# Side-chain replacements in a nanobody against methylmalonyl-CoA epimerase

The target, a bacterial methylmalonyl-CoA epimerase: MKIDHINFNVSNLNQSVEFYKKIFGLEEKESGTSNASGNKYKIIGHPEKFYLCLYENTDNVKQNGFNHFGINVDNFQEMIELLRKNKVKIHYGGVVDWPESKSAYIEGPDGEEIEITQFFGGKLN

The starting nanobody, numbered sequentially along the chain rather than by an antibody scheme: EVQLVESGGGLVQAGGFLRLSCELRGSTSTNYNVAWFRQAPGKEREFVAGMSYGIIVAEFVKGRFTISRDNAKSTVYLQMSSLKPEDTAIYFCARTKSYGRSLFESKMAYWGRGTQVTVSS

However plausible they appear, all structures and binding effects here are computed, not measured.

## F104T

Variant F104T, modelled against the target, shows a large loss in affinity. In the parent (the best design so far), CDR3 residue Phe104 rests against the target's His91, Tyr92, Ile106, Glu107 and Glu113. With threonine, the nanobody cannot be placed reliably. A small, polar side chain probably cannot cover the surface that the ring does.

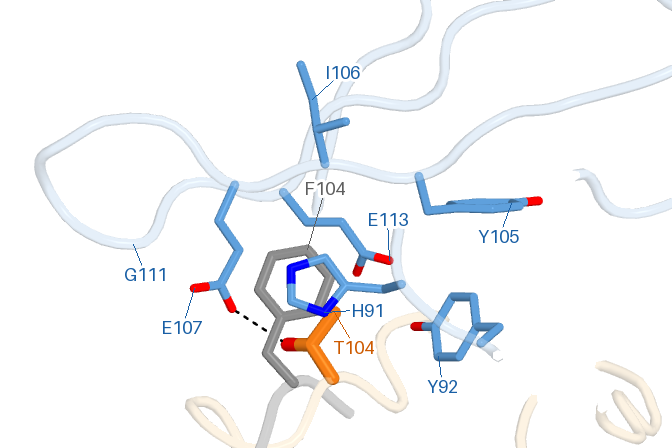
F104T near target His91, Tyr92 and Glu113, with the old side chain gray, the new one orange and target residues blue. Throughout, dashed lines are the polar contacts of just the one model drawn; the text follows the consensus of the predictions, so the two can differ.

## M51L

The M51L change seems to hurt predicted binding. Met51 in CDR2 lies against the target's Ala36, whereas the leucine variant has no dependable modelled position. Both residues are hydrophobic, so the branching of leucine may fit less well than the flexible methionine chain.

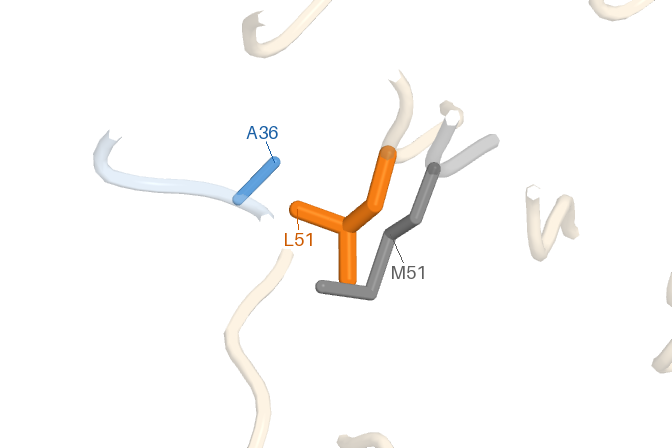
M51L beside target Ala36.

## Y99N

The predicted interaction between the target and the Y99N variant suffers. Tyr99 in CDR3 leans on the target's Asn57, but asparagine only grazes Asn9, Asn39 and Asn57. The nanobody's Ile55 also loses contact with target Ala36. Although asparagine matches these neighbors in polarity, it is probably too short to engage them.

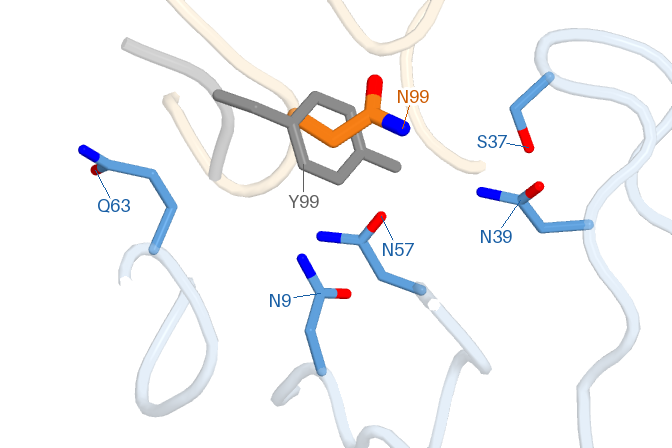
Y99N among target Asn9, Asn39 and Asn57.

## K107E

Variant K107E shows essentially no change in computed affinity. Lys107 in CDR3 touches the target's Gly111 and hydrogen-bonds to its backbone, while glutamate makes no lasting contact. That even a charge reversal is tolerated suggests these contacts contribute little. The parent keeps lysine.

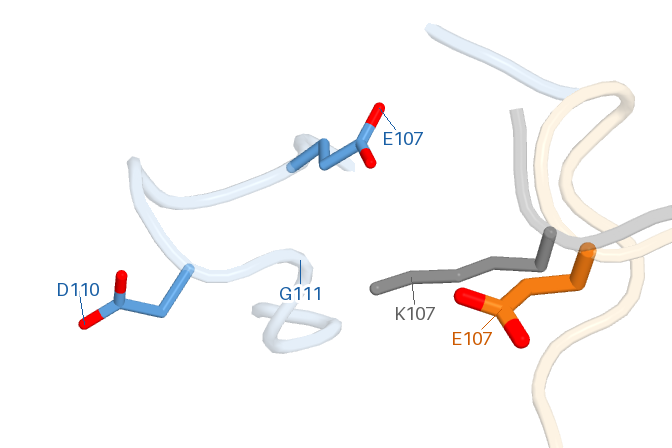
K107E near target Glu107, Asp110 and Gly111.

## L103Y

The L103Y change seems to do little to predicted binding. At this CDR3 position, leucine and tyrosine both lie against the target's Tyr92 and hydrogen-bond to it through their own backbone, which needs no particular side chain. New contacts from the nanobody's Ile56 to target Val96, and from Phe104 to target Tyr105, bring no clear benefit. Leucine stays.

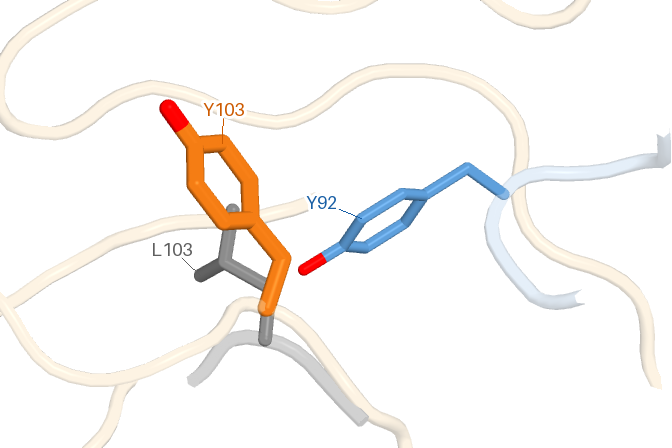
L103Y beside target Tyr92.

## S52R

The predicted interaction between the target and the S52R variant benefits greatly. Ser52 in CDR2 merely brushes the target's Ala36 and Ser37. Arginine forms a salt bridge with target Glu113 and a backbone hydrogen bond to Ser34. Nearby, the nanobody's Tyr53 trades its hydrogen bond with target His68 for bonds with Asn7 and Asn67.

Arginine's reach and positive charge are the likely source of the gain, since serine offers the acidic residue neither. This variant becomes the parent.

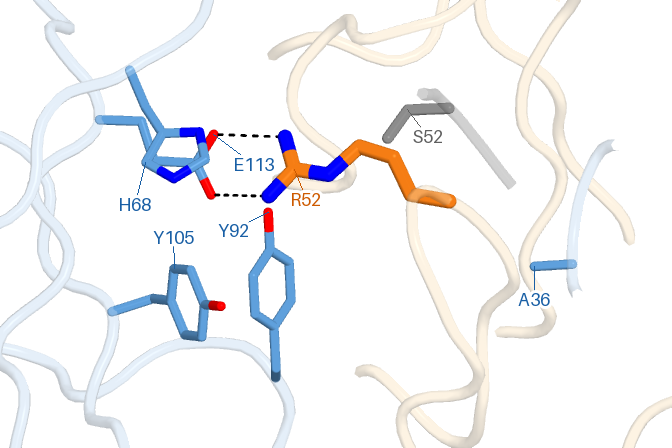
S52R near target Ala36, Tyr92 and Glu113.

## S106R

Variant S106R shows about the same computed affinity as the parent. Ser106 in CDR3 now makes only slight contact with the target's Glu107, whereas arginine lies against it and forms a salt bridge. Meanwhile, the nanobody's Arg52 loses its backbone bond to target Ser34. The changes may offset each other, or the new bridge may be worth little in competition with water. Serine is retained.

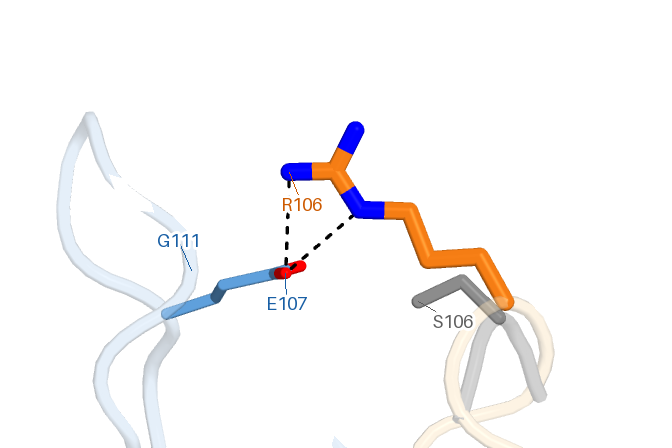
S106R near target Glu107 and Gly111.

## G54D

The G54D change seems to help predicted binding. Gly54 in CDR2 skims the target's Ser34 and Ala36, and aspartate adds only a faint touch on Tyr55, so direct contacts do not explain the gain.

Elsewhere, the nanobody's Tyr53 regains its bond to target His68 and Ile55 returns to target Ala36, although other hydrogen bonds disappear, including that from Arg52 to target Ser34. Aspartate may favor a useful loop shape. The new parent carries S52R and G54D.

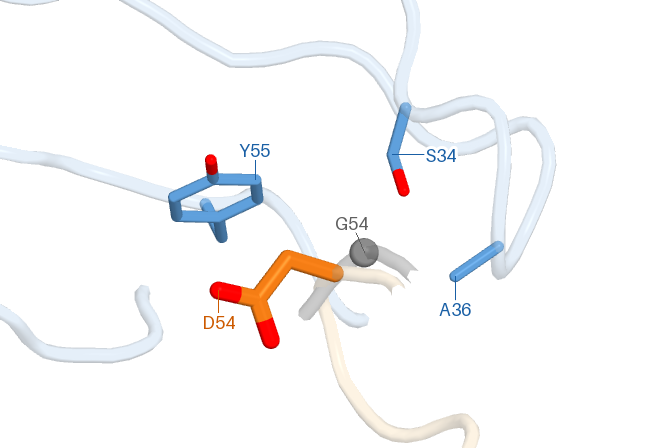
G54D near target Ser34, Ala36 and Tyr55, with the old binder laid onto the new pose.

## S98D

The predicted interaction between the target and the S98D variant suffers badly. Ser98 in CDR3 hardly reaches the target's Gln63, and aspartate makes fuller contact. However, the nanobody's Tyr99 loses contact with target Asn9, and Glu59 with target Val96. One possible cause is the cost of bringing a negative charge into the interface without a positive partner.

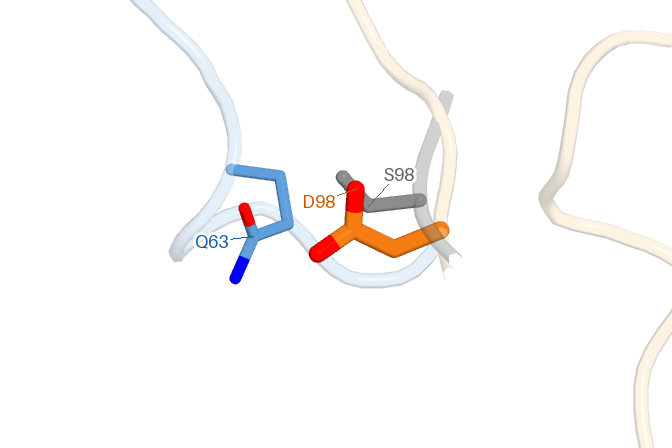
S98D beside target Gln63.

## D54Y

Variant D54Y shows a loss in computed affinity. Where aspartate has only glancing contacts, tyrosine meets the target's Trp98 and hydrogen-bonds to Tyr105. Among other shifts, the nanobody's Arg101 loses its backbone bond to target Asn67, and Glu59 leaves target Val96. The bulky ring may win its contacts at the expense of the wider fit.

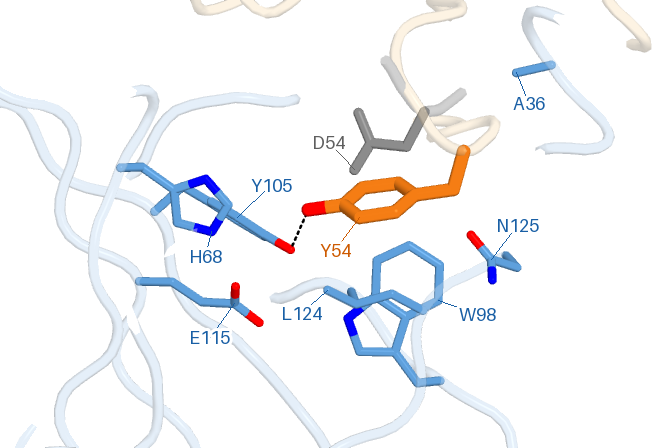
D54Y near target Ala36, Trp98 and Tyr105.

## R52F

The R52F change seems to hurt predicted binding severely. Phenylalanine gives up the salt bridge to the target's Glu113 and only brushes that residue, Ser34, Ala36 and Ser37. The nanobody's Tyr53 also loses its bond to target His68. With both serine and phenylalanine well behind arginine, charge appears to matter here more than bulk alone.

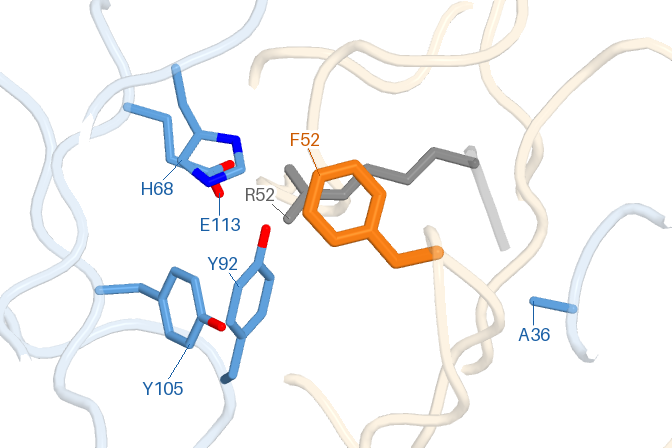
R52F near target Ala36, His68 and Glu113.

## S98Y

The predicted interaction between the target and the S98Y variant benefits. Tyrosine rests against the target's Gln63, which serine scarcely reaches, and other contacts are preserved. Aspartate also reached Gln63, so contact alone is insufficient. A broad, uncharged ring probably suits the glutamine better than a carboxylate does. S98Y joins S52R and G54D in the parent.

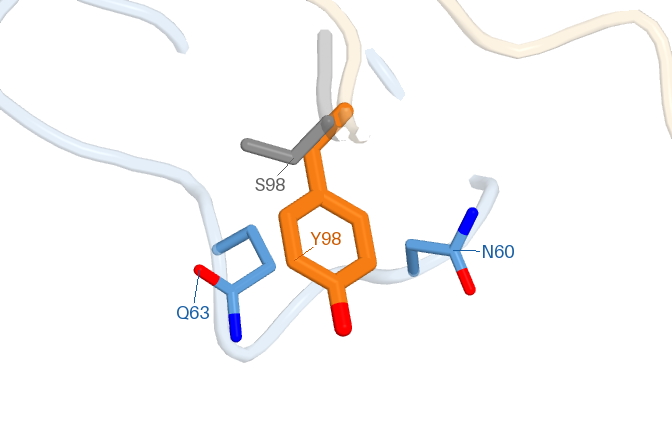
S98Y near target Asn60 and Gln63.

## F104L

Variant F104L shows a large loss in computed affinity. Leucine keeps phenylalanine's contacts with the target's His91, Tyr92 and Glu107 and adds a backbone bond to Tyr92, but it no longer reaches Glu113. Taken with F104T, this suggests that the site needs the size and flat face of a ring, and that hydrophobicity is not enough.

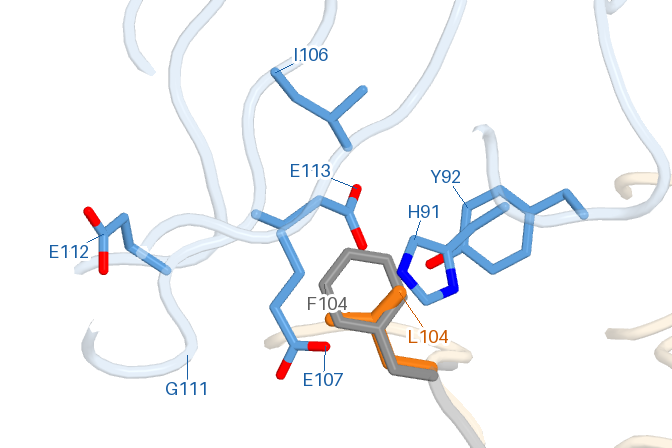
F104L among target His91, Tyr92, Glu107 and Glu113.

## Y53R

The Y53R change seems to hurt predicted binding greatly. Tyr53 in CDR2 nestles among the target's Asn7, Tyr55, Asn67 and His68. Arginine preserves the backbone bond to Ser34, a hydrogen bond to His68 and the contact with Tyr55, but loses the close fit against Asn7, Asn67 and His68. The hydrogen bonds apparently cannot make up for the missing ring.

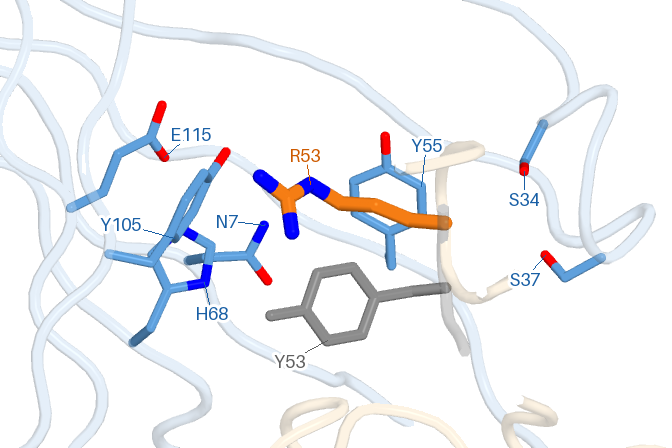
Y53R near target Asn7, Ser34, Tyr55 and His68.

## S102V

The predicted interaction between the target and the S102V variant suffers heavily. At this CDR3 position, serine and valine both touch the target's Glu113, and the contacts do not account for the loss. A branched, nonpolar group might crowd the glutamate that pairs with the nanobody's Arg52.

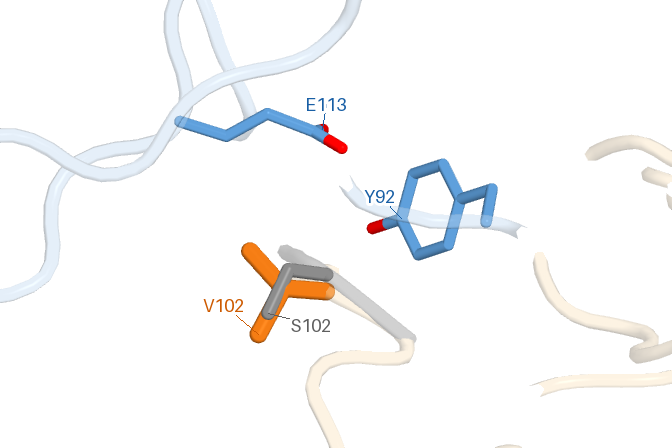
S102V near target Tyr92 and Glu113.

## Y53F

Variant Y53F shows little change in computed affinity. Phenylalanine loses the hydrogen bond to the target's His68 but keeps the ring contacts with Asn7, Tyr55, Asn67 and His68, along with the backbone bond to Ser34. Set beside Y53R, this implies that the ring matters more than the hydroxyl. The parent keeps tyrosine.

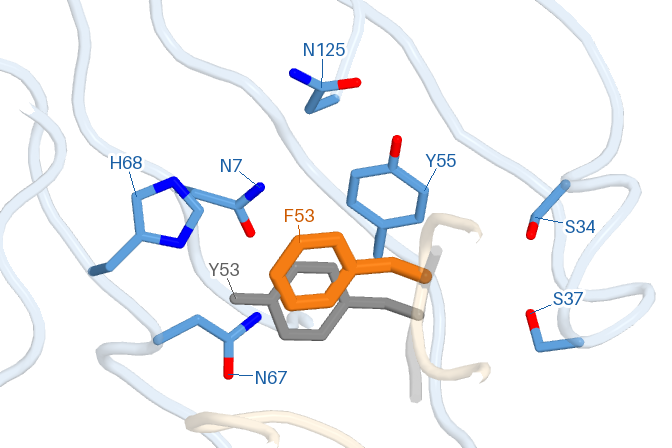
Y53F among target Asn7, Tyr55, Asn67 and His68.

## The resulting design

The best design combines S52R, G54D and S98Y. It is predicted to bind far better than the starting nanobody, and its interface is modelled with confidence.

Its sequence: EVQLVESGGGLVQAGGFLRLSCELRGSTSTNYNVAWFRQAPGKEREFVAGMRYDIIVAEFVKGRFTISRDNAKSTVYLQMSSLKPEDTAIYFCARTKYYGRSLFESKMAYWGRGTQVTVSS

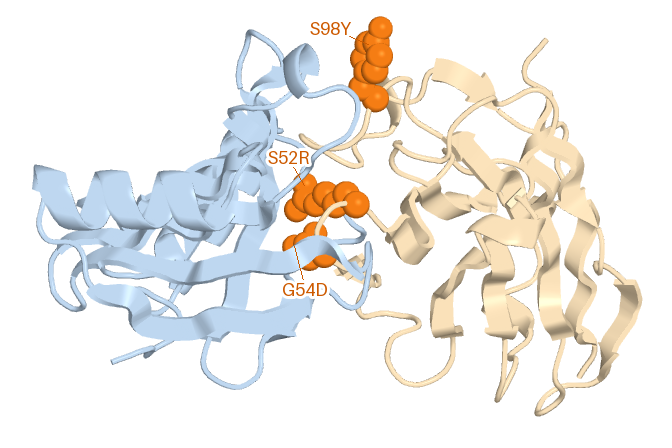
The final complex, with the target pale blue, the nanobody pale orange and side chains that differ from the start as orange spheres.

## What the target wants from a binder

The predictions favor an interface carried by aromatic rings and a well-placed positive charge. Nanobody position 53 takes tyrosine or phenylalanine against target Asn7, Tyr55, Asn67 and His68. Position 104 needs phenylalanine's coverage of target His91, Tyr92, Glu107 and Glu113. Arginine at position 52 pairs with that same Glu113, beside which a small serine is preferred at position 102.

In support, the predictions favor tyrosines at nanobody positions 98 and 99, facing target Gln63 and Asn57, with methionine at 51 and aspartate at 54. Positions 103, 106 and 107 tolerate the replacements tried.

They disfavor shrinking the rings at 99 or 104, replacing the ring at 53 with arginine, and removing the charge at 52. Leucine at 51, tyrosine at 54, aspartate at 98 and valine at 102 are also best avoided. An added contact or salt bridge does not by itself raise predicted affinity, so each replacement must be judged across the whole interface.